Binding this site on a Bacillales acetyltransferase meant covering nonpolar side chains on its loops and strands while accommodating the histidines and charged groups among them. Burying the former is generally favorable, whereas burying a polar group without a partner is costly. The binder was a nanobody, numbered here sequentially along its chain. All structures and binding effects were computed, and none was tested experimentally.

Target sequence: GLPLVRFEVVIHPSAVISGSARIQNGTVVMASSVIQADADVGIHTIVNTGAIVEHDNRIGNYVHLSPGTVLTGGVTVMEGAHLGAGTAVIPGKTIGRWSVTGAGSAVIHDIPDDCTAVGVPARKIK

Starting nanobody: EVQLVESGGGLVEAGGSLRLSCVASGLTGSIYSYAWFRQVPGQEREFVSHINLELGLIYYADSVKGRFTISRDNAKNAMYLQMNELKPDDTAVYYCAALANLILPDGGTRLERFWGQGTQVTVSS

Here is the predicted structure of the unmutated complex.
Amino acid sequence: GLPLVRFEVVIHPSAVISGSARIQNGTVVMASSVIQADADVGIHTIVNTGAIVEHDNRIGNYVHLSPGTVLTGGVTVMEGAHLGAGTAVIPGKTIGRWSVTGAGSAVIHDIPDDCTAVGVPARKIK
Amino acid sequence: EVQLVESGGGLVEAGGSLRLSCVASGLTGSIYSYAWFRQVPGQEREFVSHINLELGLIYYADSVKGRFTISRDNAKNAMYLQMNELKPDDTAVYYCAALANLILPDGGTRLERFWGQGTQVTVSS
């Protein structure tokens, strides 16, 4: 029979990860990214180059945090969301399932599921 | 205009197989990822499978792991879902989705998720 294939966490050596952060299998953490205390990151998520996941963030499965994304304290990113490069999210906000933020967006209100939000401040456009 | 067209759905007996296709057209930029979802009327859309083209990563929902296989043909901008050992519980409308970068008329770009219209899969007992 075929050998058992296991999905591991792949972490670039330059990433800075707090000892209290939890990262599930299949997730990739790219160069220069930061994952702070008590953050939870689900399975098969991409924490791309230079993305910052601050304390107490809850990041779902199948999420993509594009390069330079900054999630401040207590942010929730639901399953499948894709945050565009340079997105910034103020504390305590939620990005809904399978939603997309445009590059450089400033998220100051919760983003509903299944939508695209862009701009400063981010506004739903579809 | 970007369009995703699913095909390959139909009626099949339990234990049978189907192969779904999803073909993207009208792209002005690159596709970053493809996904399959399914939905039963009155229920939330359920994730089935995802392929990240940038990193070559493939994921499956636990309910289909070992039975379904996602694959792609980059030259055709096509994605496939091979569904084996089908069960009545797999009955649903299956949707293809793609995350792609659009090149706008002014030369700018916008990352956007596109959805197909869906293809019905019905598995009889």

In the starting model, the binder's framework residues Phe37 and Phe47 lay against target Trp98, and its Arg45 formed a salt bridge with target Asp114. The binding loops CDR2 and CDR3 supplied the other contacts. Each variant was compared with the baseline, the best design up to that point.

## Variant 1: CDR2 leucines

The L55I/L57P variant was predicted to bind worse than the baseline. Binder Leu55 had rested on target Met30 and Ile46, while Leu57 grazed target Val28. The variant could not be placed reliably, so its contacts were unknown. Proline restricts the backbone and may have distorted the loop.

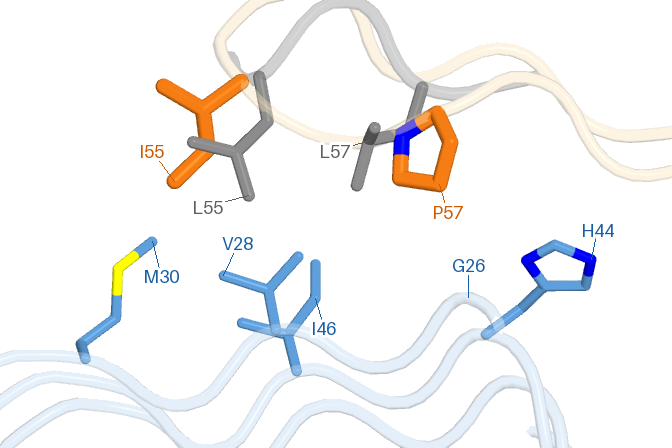
L55I/L57P overlaid on the baseline pose near target Val28, Met30 and Ile46, with old side chains gray, new ones orange and target residues blue. Each close-up shows one of several predicted models, with close polar atoms joined by dashes; a bond that most other predictions lack is treated as absent in the text.

## Variant 2: CDR2 and CDR3

With E54V/I58S/L111I/R113T, predicted affinity slipped, and the binding mode became uncertain. Binder Glu54 and Ile58 had made little or no contact, but Leu111 had covered target His82. Binder Arg113 had lain across target Trp98 and Val100 and hydrogen-bonded to the Gly80 backbone, a reach that threonine probably could not match.

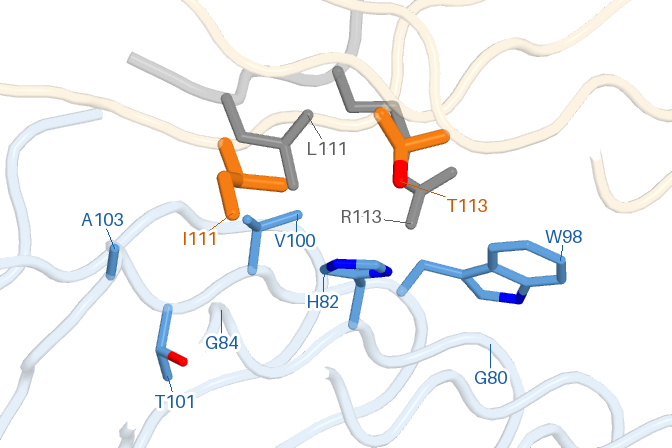
R113T and L111I near target Gly80, His82, Trp98 and Val100.

## Variant 3: Positions 34, 103 and 111

The substitutions Y34E/I103E/L111P brought a decline in predicted binding. Of the replaced residues, only Leu111 had steadily touched the target, at His82. No dependable complex emerged, and either the added charges or the proline could have unsettled the loops.

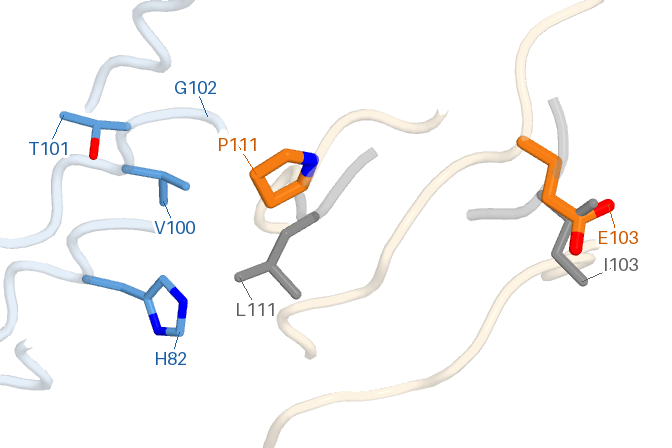
L111P and I103E with target His82 and Val100.

## Variant 4: Three CDR2 positions

N52L/L55V/I58E was predicted to reduce binding and gave no trustworthy orientation. Binder Asn52 had brushed target Ile46 and His64, and Ile58 had lacked a steady partner. The shorter valine may have covered target Met30 and Ile46 less well than Leu55.

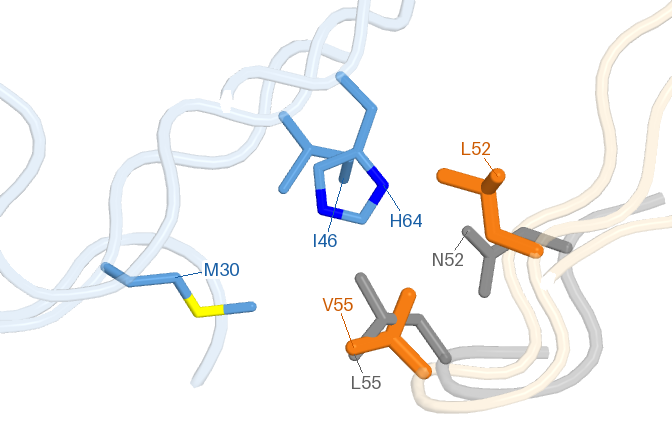
N52L and L55V beside target Met30, Ile46 and His64.

## Variant 5: Positions 54, 55, 59 and 112

Swapping in E54M/L55R/Y59N/E112V left a weaker predicted binder with an unresolved pose. Binder Glu54 had only skimmed target His64, but Tyr59 had contacted target His44 and Tyr62. Plausible costs included a charge at position 55, facing nonpolar target Met30 and Ile46, and loss of the Glu112 salt bridge to target Lys126.

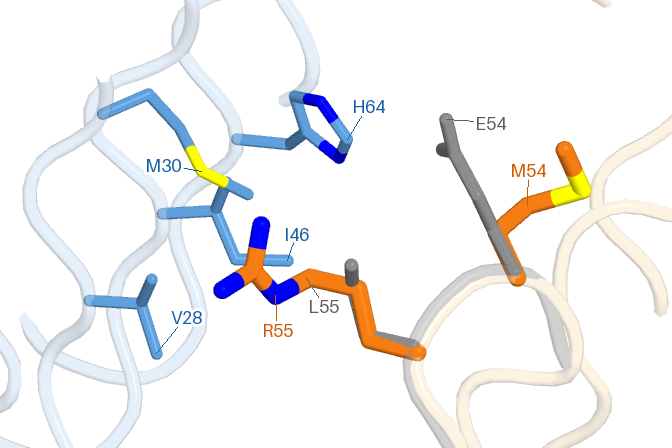
L55R and E54M overlaid on the baseline pose near target Met30, Ile46 and His64.

## Variant 6: Positions 57 and 59

For L57T/Y59K, predicted binding went down, and the binder's placement was unclear. Binder Leu57 had lightly touched target Val28, while Tyr59 had met the rings of target His44 and Tyr62 and hydrogen-bonded to the His44 backbone. More polar side chains may have suited these surfaces poorly.

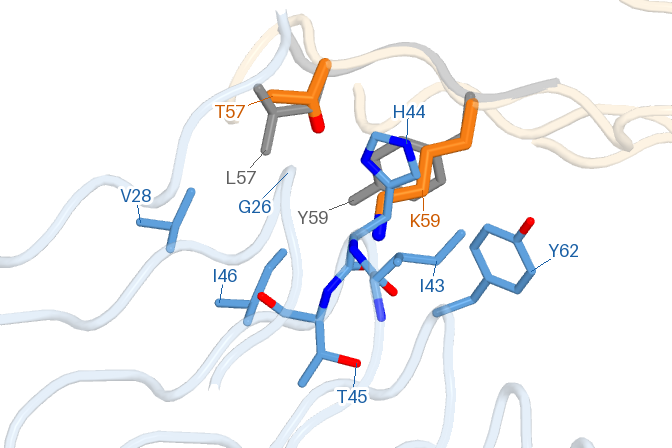
Y59K and L57T overlaid on the baseline pose near target Val28, His44 and Tyr62.

## Variant 7: Positions 99 and 110

L99R/R110H looked like a worse binder in the predictions, which settled on no clear complex. Binder Arg110 had just reached target Ile125, and Leu99 had sat against target His82 and Val100, where an arginine's charge would probably be costly to bury.

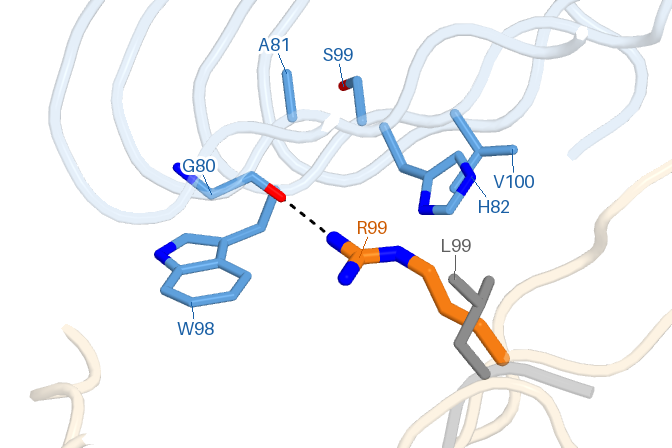
L99R near target His82, Trp98 and Val100.

## Variant 8: Positions 58 and 110

Where I58R/R110Y was introduced, computed affinity fell and the docking was unreliable. Binder Ile58 had no lasting contact and Arg110 only a marginal one with target Ile125, so the contacts did not explain the result.

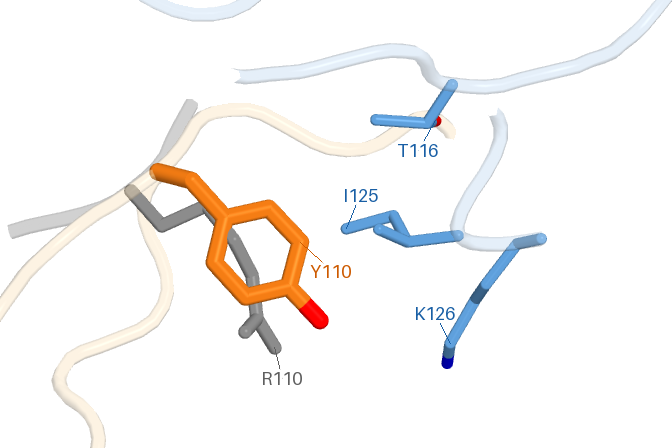
R110Y near target Thr116, Ile125 and Lys126.

## Variant 9: All three loops

The outcome of S30T/Y59A/F114W was a predicted improvement, and it became the baseline. Binder Ala59 gave up the tyrosine's hydrogen bond but still touched target His44 and Tyr62, and Leu57 gained contact with target Ile46. The smaller residue may have let CDR2 settle closer. Binder Trp114 newly grazed target Lys126, while position 30 still had no steady partner. No single substitution could be credited.

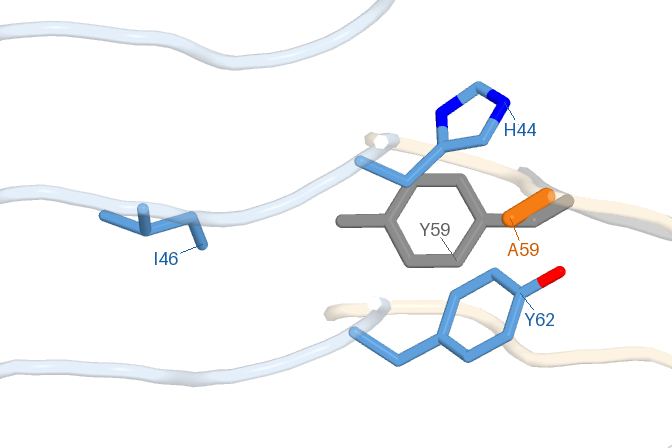
Y59A beside target His44, Ile46 and Tyr62.

## Variant 10: Positions 35 and 55

A35V/L55I was predicted to enhance binding greatly and was carried forward. Binder Val35 reached target Trp98, which alanine had not. Ile55 touched target Val28, Met30 and Ile46, whereas leucine in the baseline had met only Ile46. Binder Asn52 also gained a hydrogen bond to target His64. Fuller nonpolar burial was a likely reason, and the earlier decline with L55I now pointed toward the accompanying proline, although the backgrounds differed.

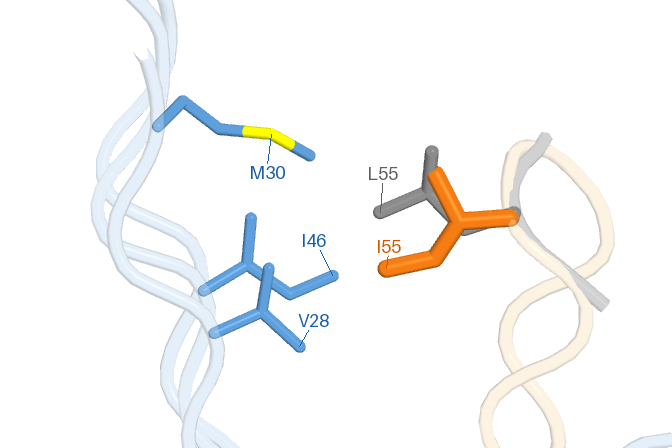
L55I against target Val28, Met30 and Ile46.

## Variant 11: Adjacent CDR3 positions

Swapping in R110L/L111E left a far weaker predicted binder. Leu110 kept the arginine's contact with target Ile125, while Glu111 traded nonpolar contact with target His82 and Val100 for a hydrogen bond to His82. Binder Glu44 gained a salt bridge to target Arg97, but binder His50 left target Trp98 and Asn52 lost its bond to target His64, suggesting a shift of the whole interface.

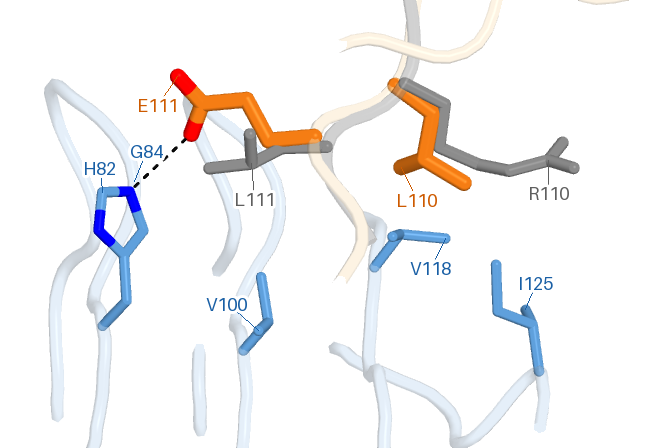
L111E and R110L near target His82, Val100 and Ile125.

## Variant 12: Positions 51 and 113

For I51L/R113Y, predicted binding dropped sharply. Position 51 had no steady contact in either form. Binder Tyr113 still lay on target Trp98 and Val100 and bonded to the Gly80 backbone, but lacked the hydrogen bonds that Arg113 had made to the Trp98 backbone and, through its own backbone, to target Lys126. Binder His50 and Asn52 also lost their contacts. Arginine's multiple donors probably helped anchor the complex.

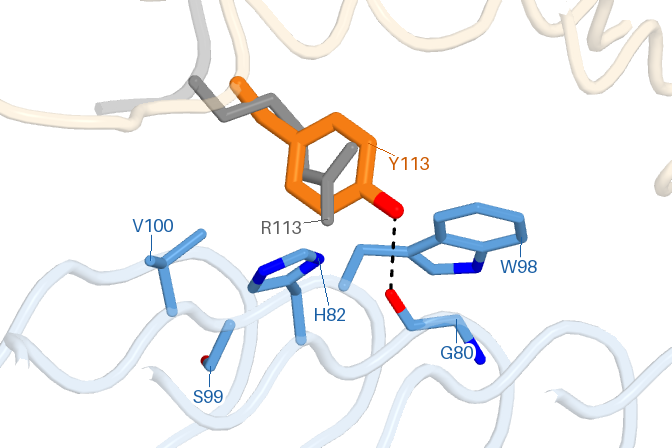
R113Y near target Gly80, Trp98 and Val100.

## Variant 13: Positions 32, 58, 100 and 111

Y32L/I58Y/A100V/L111E looked like a better binder in the predictions and replaced the baseline. Binder Glu111 left target Val100 but both lay against and hydrogen-bonded to target His82. Binder positions 32 and 100 made no steady contact, and Tyr58 only brushed target His44. Binder Trp114 settled onto target Lys126, while the Glu112 salt bridge and Asn52 hydrogen bond disappeared. Glutamate was thus tolerated at 111, casting suspicion on R110L in variant 11, although the source of this gain was unclear.

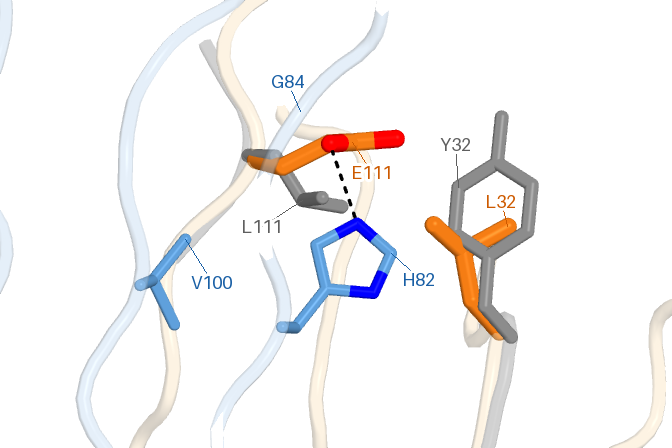
L111E and Y32L with target His82, Gly84 and Val100.

## Variant 14: Positions 35 and 52

With V35L/N52D, predicted affinity slipped. Binder Asp52 kept contact with target Ile46 and added a hydrogen bond to target His64. Leu35 still met target Trp98, but binder His50 no longer did, and Glu111 lost its close fit against target His82. The longer leucine may have crowded the tryptophan.

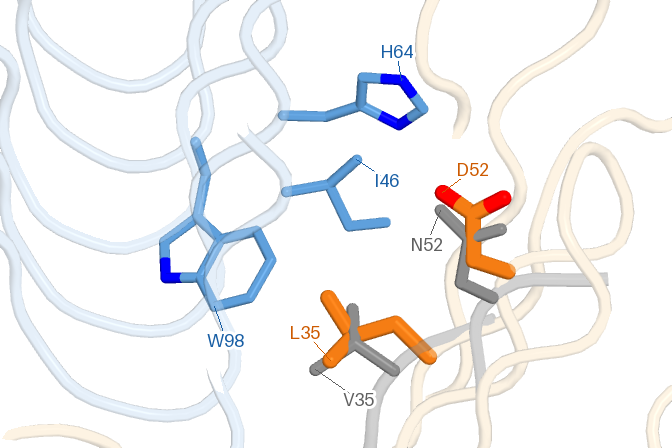
N52D and V35L near target Ile46, His64 and Trp98.

## Variant 15: Positions 50, 57 and 59

H50A/L57S/A59E produced a steep decline in predicted binding, with no credible arrangement of the complex. Binder His50 had touched target Trp98, Leu57 had covered target Val28 and Ile46, and Ala59 had fitted against target His44 and Tyr62. Shrinking the first two and charging the third probably undermined this largely nonpolar face.

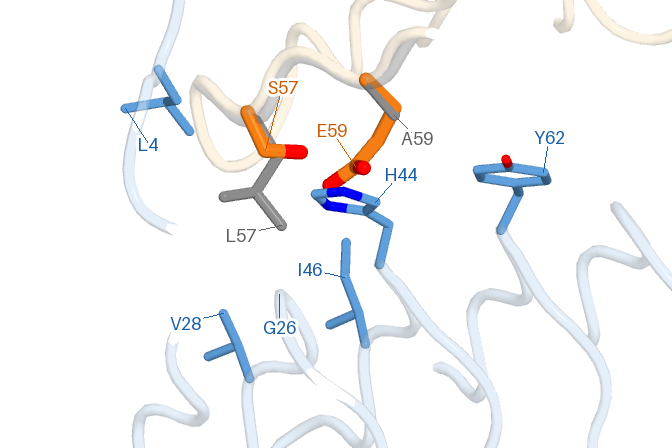
A59E and L57S overlaid on the baseline pose near target Val28, His44, Ile46 and Tyr62.

## Variant 16: Positions 56 and 112

G56N/E112D was predicted to leave binding about the same, and the baseline was retained. Position 56 remained without a steady partner. Binder Glu112 had simply rested against target Lys126, whereas Asp112 added a salt bridge to it and a hydrogen bond to target Thr116. The cost of shedding water may have offset these bonds.

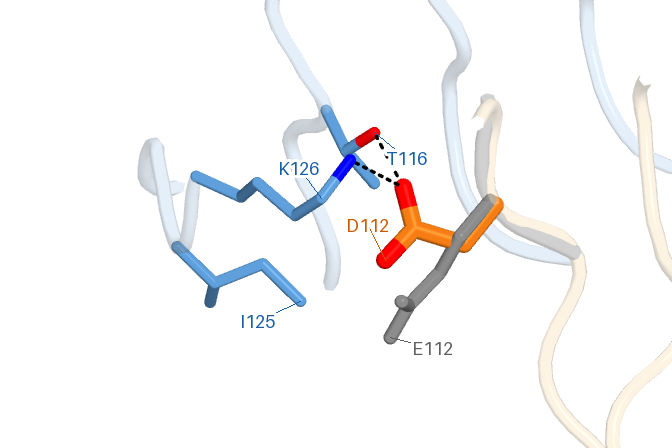
E112D beside target Thr116, Ile125 and Lys126.

## Variant 17: Positions 35 and 58

Swapping in V35M/Y58N gave a much weaker predicted binder. Met35 still touched target Trp98, while Asn58 lost the tyrosine's slight contact with target His44. Binder His50 again left Trp98, Leu57 left target Ile46, and the Arg113 backbone lost its bond to target Lys126. Crowding at position 35 was again plausible, although Y58N could have contributed.

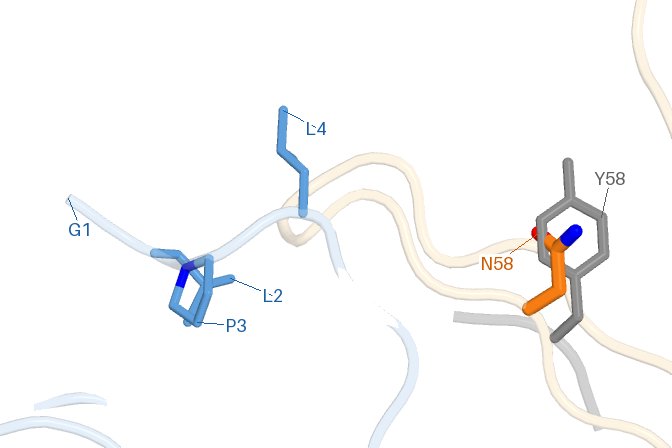
Y58N near target Gly1, Leu2, Pro3 and Leu4.

## What the predictions favored

Variant 13 was the best design overall, with a confidently modeled interface and far better predicted binding than the start. It carried S30T/Y32L/A35V/L55I/I58Y/Y59A/A100V/L111E/F114W.

Final nanobody: EVQLVESGGGLVEAGGSLRLSCVASGLTGTILSYVWFRQVPGQEREFVSHINLEIGLYAYADSVKGRFTISRDNAKNAMYLQMNELKPDDTAVYYCAALVNLILPDGGTREERWWGQGTQVTVSS

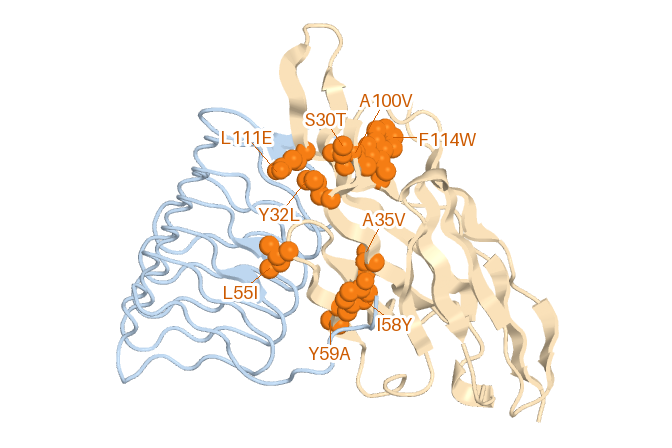
The final complex, with the target pale blue, the binder pale orange and side chains differing from the start as orange spheres.

Because substitutions always came in groups, preferences at single positions remained inferences. The predictions favored enclosing target Trp98 with binder Phe37, Phe47, His50 and a compact Val35. Target Val28, Met30 and Ile46 suited branched nonpolar residues, Ile55 and Leu57, while target His44 and Tyr62 accepted a small Ala59. In CDR3, the models favored Leu99 against target His82 and Val100, Arg110 along target Val118 and Ile125, and Arg113 bonding to the target backbone. Either leucine or glutamate served at binder position 111.

The predictions argued against longer side chains at binder position 35, charges at 55, 59 or 99, proline at 57 or 111, and replacement of Arg110 or Arg113. Added hydrogen bonds and salt bridges did not reliably improve predicted binding, particularly when contacts around target Trp98 were lost.